A binder for this site on ribosome hibernation promoting factor has to handle a mostly helical surface where arginines and lysines lie close to aspartates, with a tyrosine, a histidine and a few aliphatic side chains among them. Covering charged groups costs them their water, so the antibody Fv must supply polar partners while also fitting the nonpolar patches. All structures and binding effects here are computed, and none has been checked by experiment.

Target: MNLSICGRHLDVTPAIREYVMNKLARVLRHFDHVIDTQVMLSVEPLRHRAEITMRLSGKDIHCEATDENLYAAIDLLADKVDRQVIKHKDKVRSHSAESVKRQAANLSPTQ

Starting Fv: VH: QVQLVQSGAEVKKPGASVKVSCKAFGYTFTHYDMHWVRQAPGQGLEWVGWIIPYRGLTNYAQKFQGRVTMTRDTSISTAYMELSRLRSDDTAVYYCARADIRHDPMDIWGQGTMVTVSS VL: DIQMTQSPSSVSASVGDRVTIACRASESVNNFLNWYQQRPGKAPQLLIYAASKLQSGVPSRFSGSGSGTDFTLTINSLQPEDFATYYCQQNQSEPYTFGGGTKLEIK

Co-folded model of the target and the binder:
Amino acid sequence: MNLSICGRHLDVTPAIREYVMNKLARVLRHFDHVIDTQVMLSVEPLRHRAEITMRLSGKDIHCEATDENLYAAIDLLADKVDRQVIKHKDKVRSHSAESVKRQAANLSPTQ
Amino acid sequence: QVQLVQSGAEVKKPGASVKVSCKAFGYTFTHYDMHWVRQAPGQGLEWVGWIIPYRGLTNYAQKFQGRVTMTRDTSISTAYMELSRLRSDDTAVYYCARADIRHDPMDIWGQGTMVTVSS
Amino acid sequence: DIQMTQSPSSVSASVGDRVTIACRASESVNNFLNWYQQRPGKAPQLLIYAASKLQSGVPSRFSGSGSGTDFTLTINSLQPEDFATYYCQQNQSEPYTFGGGTKLEIK
Repeated sequence: MNLSICGRHLDVTPAIREYVMNKLARVLRHFDHVIDTQVMLSVEPLRHRAEITMRLSGKDIHCEATDENLYAAIDLLADKVDRQVIKHKDKVRSHSAESVKRQAANLSPTQ
Repeated sequence: QVQLVQSGAEVKKPGASVKVSCKAFGYTFTHYDMHWVRQAPGQGLEWVGWIIPYRGLTNYAQKFQGRVTMTRDTSISTAYMELSRLRSDDTAVYYCARADIRHDPMDIWGQGTMVTVSS
Repeated sequence: DIQMTQSPSSVSASVGDRVTIACRASESVNNFLNWYQQRPGKAPQLLIYAASKLQSGVPSRFSGSGSGTDFTLTINSLQPEDFATYYCQQNQSEPYTFGGGTKLEIK
């Protein structure tokens, strides 16, 4: 997986990098045709922000989450990405089902 | 009800292959991962690998690399594990187990398939 | 590979007892630690995931704790159906690995 992790006002330590990889890679591997993935981690005194931008064939997906704790923000981000995975799978499934219905309708013209 | 139903017990000779099936009921097959785990008689659990049914992507424990093949047929919600060049120490119960992609725990297990390899 | 070490390997206890089972990882697995119960002749069943989260339908007498390398499963007030083998399992990094198991027997 081609995953870039950057920090803004935060050093991305090996521990943080490993946590991001473990939380996100297991979800991201469910997207087909991923071209590029960029994760940005930001810190302010009372707010941590985790953002992800995924470039897929034909579209981009962007999610973000914030929390007082960085690891909690990453967990929330992973949940949002998981919802995007399910949404993506459902759209692909619906388009396939509609195509099969159109084909079946064409094959049953006598009625 | 959510469940995984596996194919029946198999008896094989060394050098043969076995293919175990795992049919999913009661949930959207492509929304979850499928793992395979084995357990030799009187022994603990050993992870064999996973398949992502949506993509057909697989990852195997190094110990099984080159001998195991995991596949699936999404039209019948069924996962398969084939193990080749069987040895007597491959004698085990083989389980399929569904995993939630968000947390990746194995939350639903099949009943197991006993594979006996005897010379 | 991350090795998972369980202790004890077996324990004898009575109904109503409190039992604690330890699991140690050879390197940090953060909170990517799961607990399974296996009754004789049955498939494993998930009890605890993410170190401390109780799986739906699992009795509250089961609890998990720990993070990093040291983890504990606690069973309060043992019931007859709790006599089984318990496995920890890390899902931090592949290959996913299980502990050797702890057999809980009736005294």

Numbering runs sequentially along each chain, without an antibody scheme. H: and L: mark the binder's heavy and light chains, and unprefixed residues belong to the target.

In the starting model, H:Asp33, H:Asp104 and L:Glu94 form salt bridges with Arg29, H:Asp104 also pairs with Arg26, and H:Arg102 pairs with Asp82. CDR-H1 lies by Ile86 and Lys89, while the light chain covers the helix around Tyr19. Each step modifies the best design so far, the incumbent, and is compared with it.

Step 1, H:p.Leu57Lys/L:p.Val29Ile, lowers predicted affinity. Neither original residue touches the target consistently, and the variant cannot be placed reliably, so the contacts do not explain the loss. The starting design remains the incumbent.

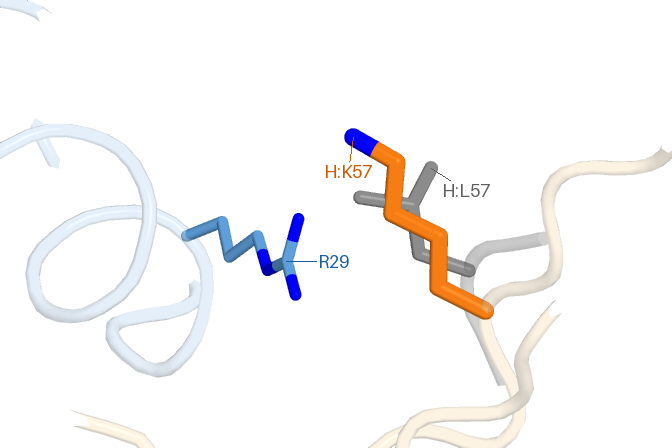
H:p.Leu57Lys is shown near Arg29, with the old side chain gray, the new one orange and the target blue. Only one of the repeated predictions is pictured each time, with dashes for its possible hydrogen bonds; some don't hold up in repeat predictions, and the text doesn't count them.

Step 2 is L:p.Phe32Tyr, and predicted affinity is lower. In CDR-L1, L:Phe32 rests against Tyr19, Asn22, Lys23 and Arg26. Tyrosine adds only a hydroxyl, which may lack room or a hydrogen-bond partner here, though the variant's model is too uncertain to tell.

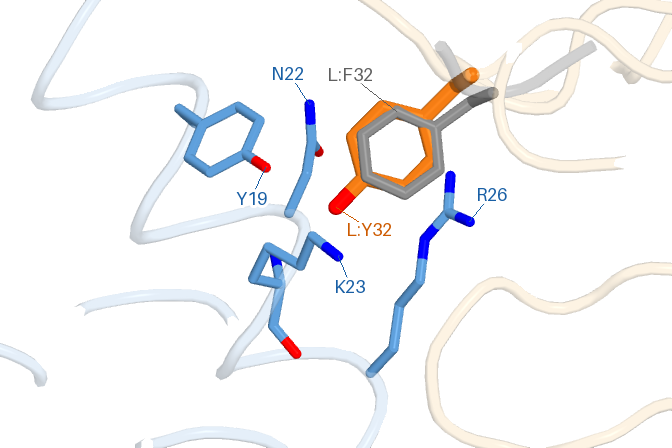
L:p.Phe32Tyr appears among Tyr19, Asn22, Lys23 and Arg26.

In step 3, H:p.Tyr54Lys/H:p.Arg55Lys gives much lower predicted affinity. In the incumbent's CDR-H2, H:Tyr54 lies against Lys89, while H:Arg55 contacts His30 and hydrogen-bonds to the Arg29 backbone. No dependable complex emerges. Plausibly one new lysine repels Lys89 and the other cannot reproduce arginine's flat hydrogen-bonding group, but their effects cannot be separated.

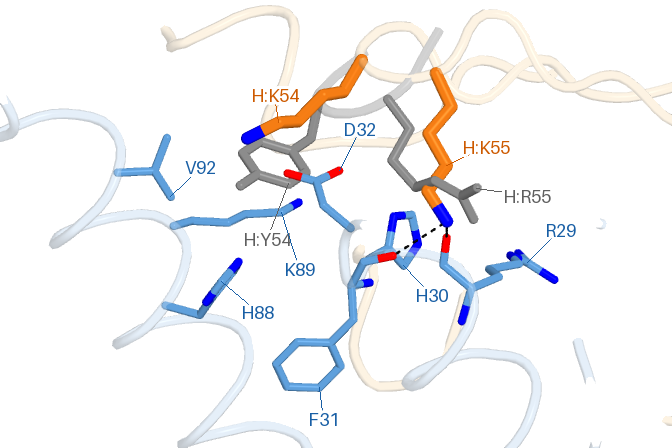
H:p.Tyr54Lys/H:p.Arg55Lys is drawn with nearby residues including Arg29, His30 and Lys89.

Step 4 tries H:p.Thr28Ala/H:p.Ile101Leu, and predicted affinity falls steeply. H:Thr28 only grazes Arg93, whereas H:Ile101 in CDR-H3 fits against His30, Asp82 and Val85. Leucine's different branching might disturb that fit, but the new contacts are unresolved and either change could contribute.

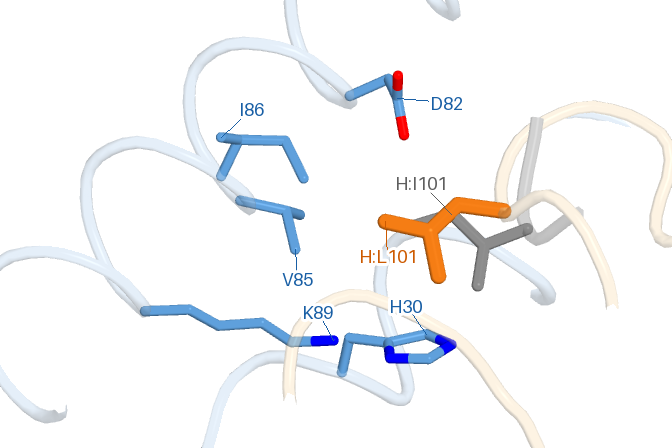
H:p.Ile101Leu is shown beside His30, Asp82 and Val85.

Step 5, H:p.His103Tyr/L:p.Asn30Gln, raises predicted affinity. H:His103 merely brushes Arg26, but the tyrosine lies against Lys23 and hydrogen-bonds to it. L:Gln30 keeps the asparagine's contact with Tyr19 and, being one methylene longer, reaches the Ala15 backbone with a hydrogen bond. L:Tyr96 also gains a hydrogen bond to Arg26. Extra reach probably helps at one or both positions, and both changes enter the incumbent.

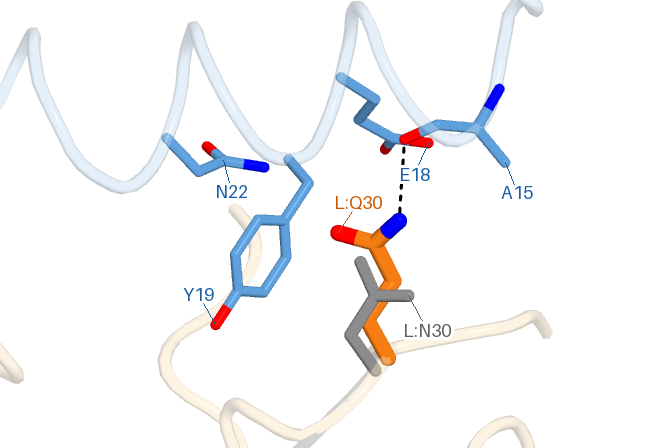
L:p.Asn30Gln appears with Ala15, Glu18, Tyr19 and Asn22.

With H:p.Ile101Asp in step 6, predicted affinity is far lower. A carboxylate replaces the hydrocarbon that meets His30, Asp82 and Val85. The variant has no trustworthy placement, but burying a negative charge beside Asp82 is a likely cost.

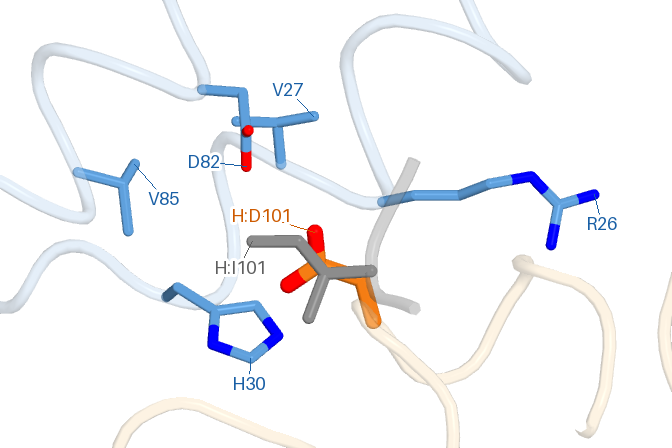
H:p.Ile101Asp is overlaid on the earlier pose near His30, Asp82 and Val85.

Step 7 makes H:p.His31Trp, which lowers predicted affinity. The CDR-H1 histidine touches Ile86 and Lys89 and hydrogen-bonds to Asp90. Tryptophan contacts the same residues but loses the hydrogen bond, suggesting that a larger ring does not repay the loss of a well-placed polar partner.

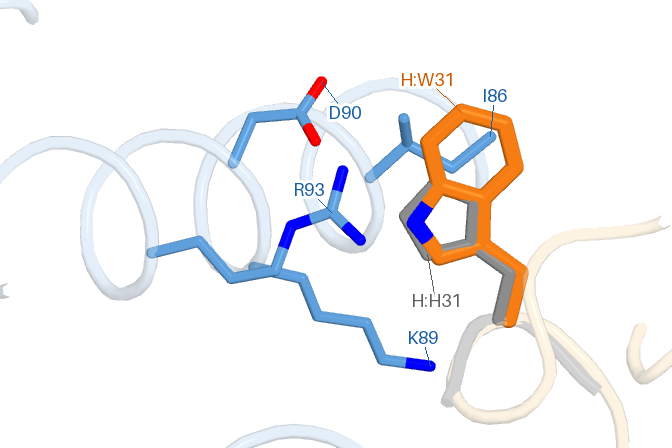
H:p.His31Trp is drawn with Ile86, Lys89, Asp90 and Arg93.

Step 8, H:p.Ile101Trp/L:p.Asn91Val, leaves predicted affinity much lower. Tryptophan may be too bulky for the isoleucine's place by His30, Asp82 and Val85. L:Asn91 bonds to Arg26 through its backbone, which valine retains, although a branched side chain could reshape CDR-L3. Without a reliable model, both ideas remain conjecture.

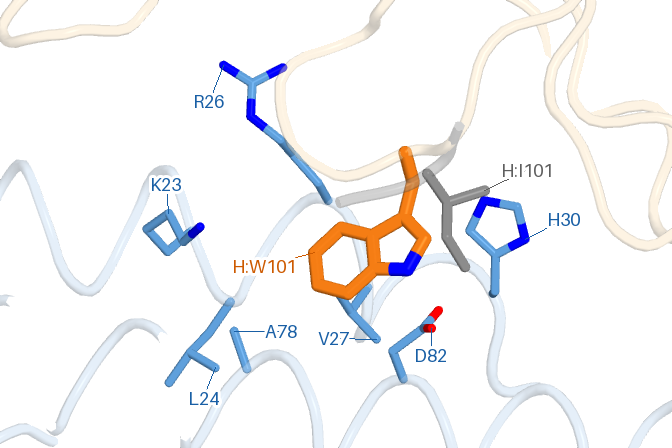
H:p.Ile101Trp is superimposed on the earlier pose among Arg26, Val27, His30 and Asp82.

In step 9, H:p.Thr28Trp/L:p.Phe32Asn sharply lowers predicted affinity. H:Thr28 contacts Arg93 in this incumbent, and L:Phe32 spans the helix from Tyr19 to Arg26. A small amide probably cannot cover that surface, but the binding arrangement is uncertain and the tryptophan may also interfere.

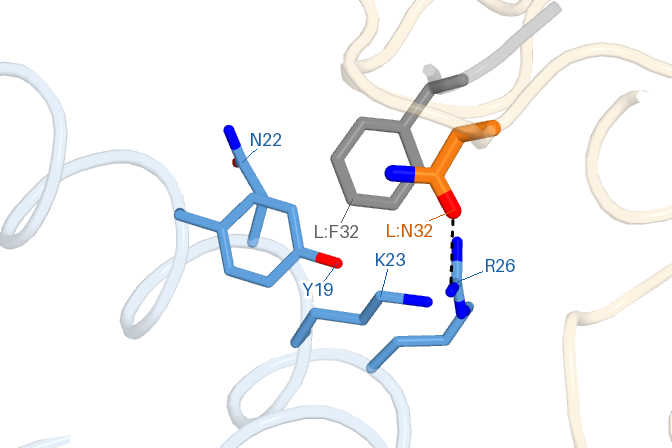
L:p.Phe32Asn is shown against Tyr19, Asn22, Lys23 and Arg26.

Step 10 brings H:p.Arg55Tyr/L:p.Tyr96Leu, with far lower predicted affinity. H:Arg55 hydrogen-bonds to the Arg29 backbone, and L:Tyr96 to Arg26. Leucine's side chain cannot hydrogen-bond, and tyrosine offers a different geometry from arginine, so both links may be lost. The modelling yields no convincing complex in which to check.

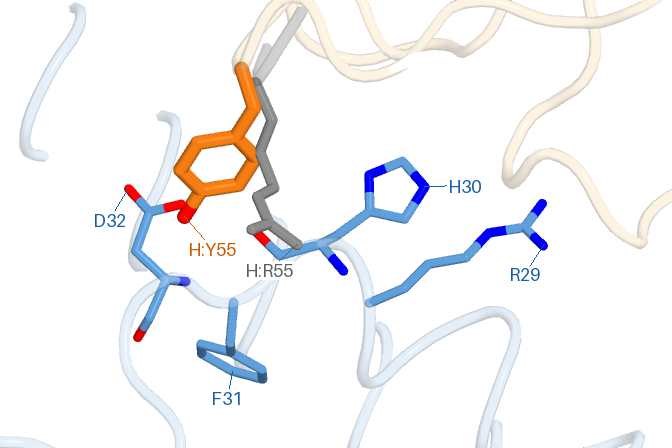
H:p.Arg55Tyr is laid onto the earlier pose beside Arg29, His30, Phe31 and Asp32.

For step 11, H:p.Ile52Gln/H:p.Tyr103Gln, predicted affinity is much lower. H:Ile52 sits against Arg29 and His30, while H:Tyr103 gives Lys23 both a ring surface and a hydrogen bond. Flexible, polar glutamines may replace those surfaces poorly, though where they would sit is unclear.

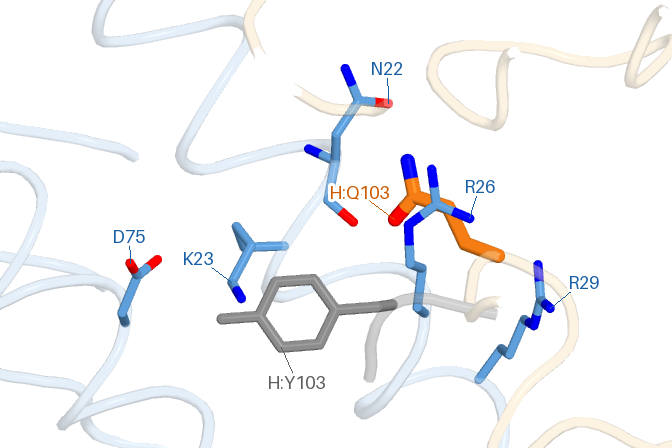
H:p.Tyr103Gln is overlaid on the earlier pose near Asn22, Lys23 and Arg26.

Step 12, H:p.His31Val/L:p.Tyr96Gln, produces a large drop in predicted affinity. Valine cannot make the histidine's hydrogen bond to Asp90, and glutamine may not reach Arg26 as tyrosine does. That reading agrees with steps 7 and 10, but this pair gives no secure structure and isolates neither change.

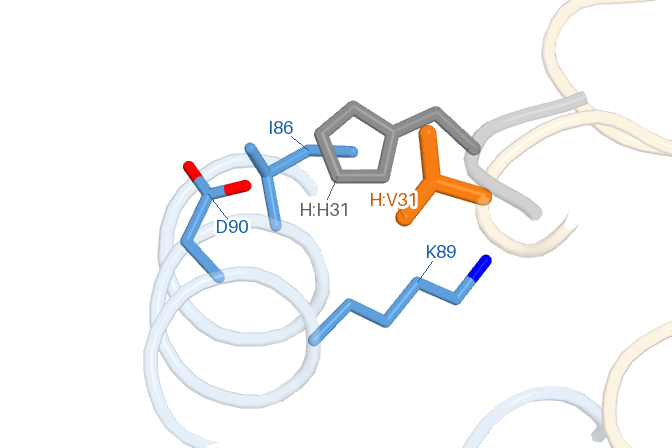
H:p.His31Val is placed on the earlier pose with Ile86, Lys89 and Asp90.

Step 13 is H:p.Pro105Ser/L:p.Gln92Phe, and predicted affinity is higher. L:Gln92 hydrogen-bonds to Glu18 and Asn22, whereas the phenylalanine lies against them. Exposed hydrogen bonds compete with water, so ring packing may be worth more here, even though the L:Tyr96 bond to Arg26 also disappears. Neither H:Pro105 nor the serine makes a lasting target contact, but an effect on CDR-H3 shape is possible. Both changes are carried forward.

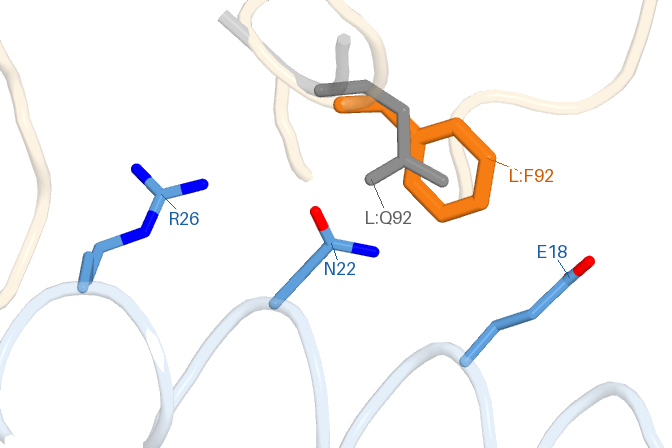
L:p.Gln92Phe appears beside Glu18, Asn22 and Arg26.

In step 14, H:p.Ile101Leu/H:p.Arg102Lys lowers predicted affinity. The incumbent's H:Arg102 forms salt bridges with both Asp79 and Asp82; lysine touches both but pairs only with Asp79. Leucine keeps the isoleucine's His30 contact and exchanges Asp82 for Val27 and Val85. Arginine's broad charged group seems better suited to spanning the aspartates, although leucine, also present in step 4, may share the blame.

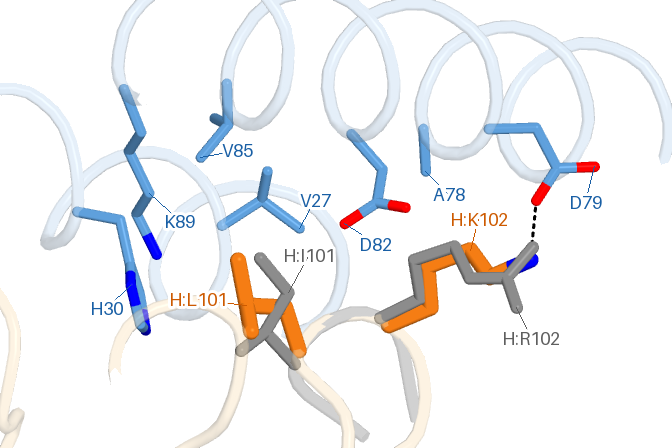
H:p.Ile101Leu/H:p.Arg102Lys is drawn with Val27, His30, Asp79, Asp82 and Val85.

Step 15 tries H:p.Thr28Gln/H:p.Tyr54Asn, and predicted affinity comes out far lower. H:Thr28 hardly reaches Arg93, while the H:Tyr54 ring rests on Lys89. Losing that ring is a plausible cause, as in step 3, but the variant's placement is doubtful and the glutamine's share unknown.

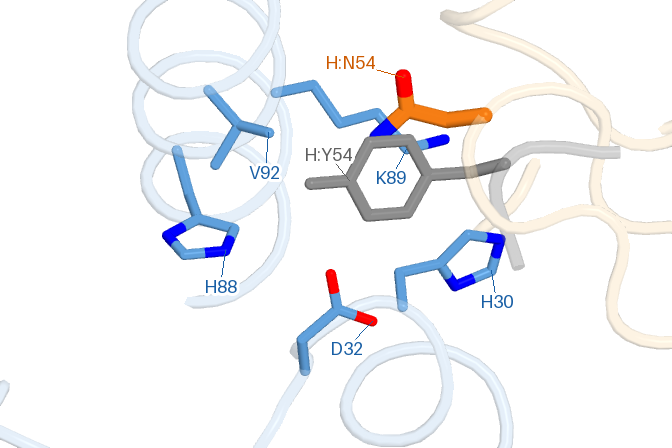
H:p.Tyr54Asn is shown near His30, Asp32, His88 and Lys89.

With step 16, H:p.Thr28Val/L:p.Phe32Asp, predicted affinity is much lower. The valine makes fuller contact with Arg93, the aspartate trades the ring's broad packing for salt bridges to Lys23 and Arg26, and H:Tyr54 picks up Asp32. However, H:Asp104 loses its bridge to Arg26, H:Arg102 its bridge to Asp82, and H:Ile101 its contact with Asp82. The new carboxylate may compete with CDR-H3 for Arg26, a reminder to judge a new salt bridge by what the whole interface gives up.

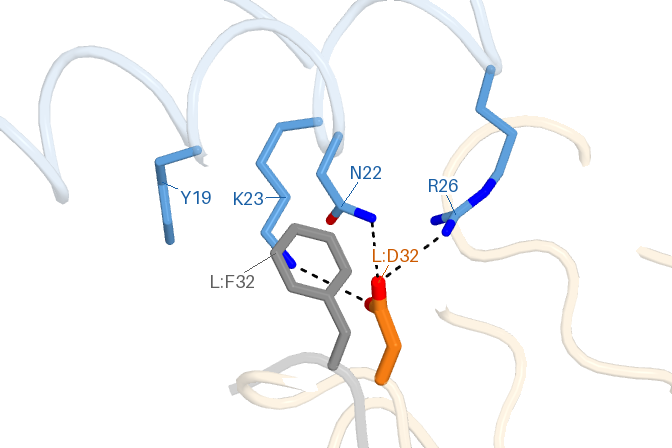
L:p.Phe32Asp appears with Tyr19, Asn22, Lys23 and Arg26.

Step 17, H:p.Ile101Pro, gives higher predicted affinity. Proline keeps the His30 contact and meets Val27 instead of Asp82. H:Arg102 gains a backbone hydrogen bond to Lys23, and H:Tyr54 gains contact with Asp32. The compact ring may hold CDR-H3 in a favorable shape, apparently outweighing the loss of the H:Asp33 bridge to Arg29 and the approach of H:Asp100 to the like-charged Asp82. This variant becomes the incumbent.

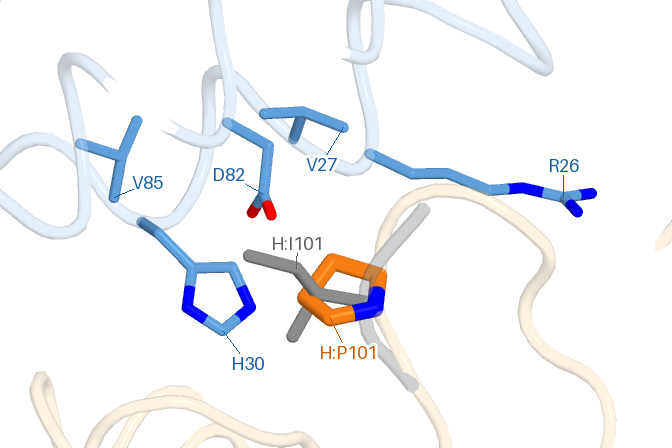
H:p.Ile101Pro is drawn among Arg26, Val27, His30, Asp82 and Val85.

Step 18 makes H:p.Thr28Gly/H:p.Arg55Tyr, and predicted affinity is far lower. H:Thr28 only skims Arg93, though glycine could loosen CDR-H1. As in step 10, tyrosine may forfeit the arginine's hold on His30 and the Arg29 backbone, but no reliable complex confirms it. The incumbent stays.

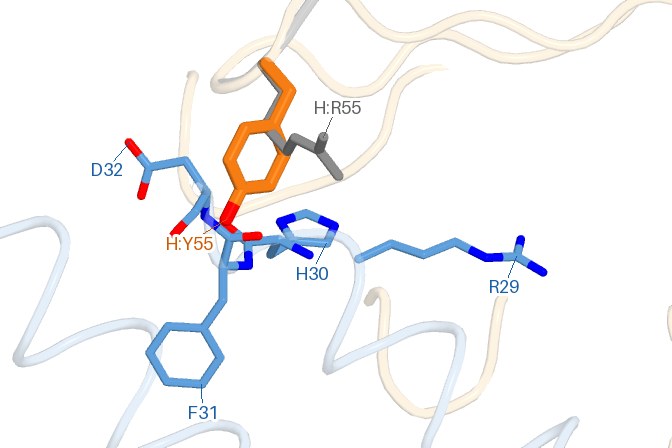
H:p.Arg55Tyr is superimposed on the earlier pose next to Arg29, His30, Phe31 and Asp32.

The best design is the one from step 17, carrying H:p.Ile101Pro/H:p.His103Tyr/H:p.Pro105Ser/L:p.Asn30Gln/L:p.Gln92Phe. Its predicted affinity is much higher than the starting design's, and its interface is modelled with moderate confidence.

Final Fv: VH: QVQLVQSGAEVKKPGASVKVSCKAFGYTFTHYDMHWVRQAPGQGLEWVGWIIPYRGLTNYAQKFQGRVTMTRDTSISTAYMELSRLRSDDTAVYYCARADPRYDSMDIWGQGTMVTVSS VL: DIQMTQSPSSVSASVGDRVTIACRASESVQNFLNWYQQRPGKAPQLLIYAASKLQSGVPSRFSGSGSGTDFTLTINSLQPEDFATYYCQQNFSEPYTFGGGTKLEIK

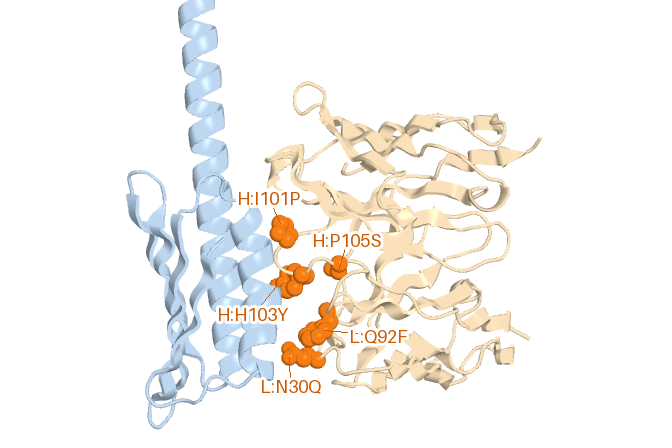
The whole final complex shows the target in pale blue and the binder in pale orange, with side chains that differ from the start as orange spheres.

For this target, the predictions favor aromatic packing along the Tyr19 helix: L:Phe32 against Tyr19, Asn22 and Lys23, and L:Phe92 against Glu18, with L:Gln30 reaching the Ala15 backbone. In CDR-H3 they favor compact, nonpolar H:Pro101 against Val27 and His30, H:Arg102 spanning Asp79 and Asp82, and acidic H:Asp104 facing Arg26. That target arginine also bonds to L:Tyr96 and the L:Asn91 backbone in the final model. Only the proline's benefit is isolated; H:Tyr103 and L:Gln30 are supported as a pair, as are H:Ser105 and L:Phe92, and the H:Tyr103 contact with Lys23 does not persist in the final model.

Elsewhere, the predictions favor keeping H:His31 as a hydrogen-bond partner for Asp90, nonpolar H:Ile52 against Arg29 and His30, aromatic H:Tyr54 on Lys89, and H:Arg55 bonded to the Arg29 backbone. They argue against negative charge, and probably bulk, in place of H:Pro101, against polar replacements for L:Phe32, even tyrosine, and against new salt bridges that come at the expense of existing packing and charge pairs.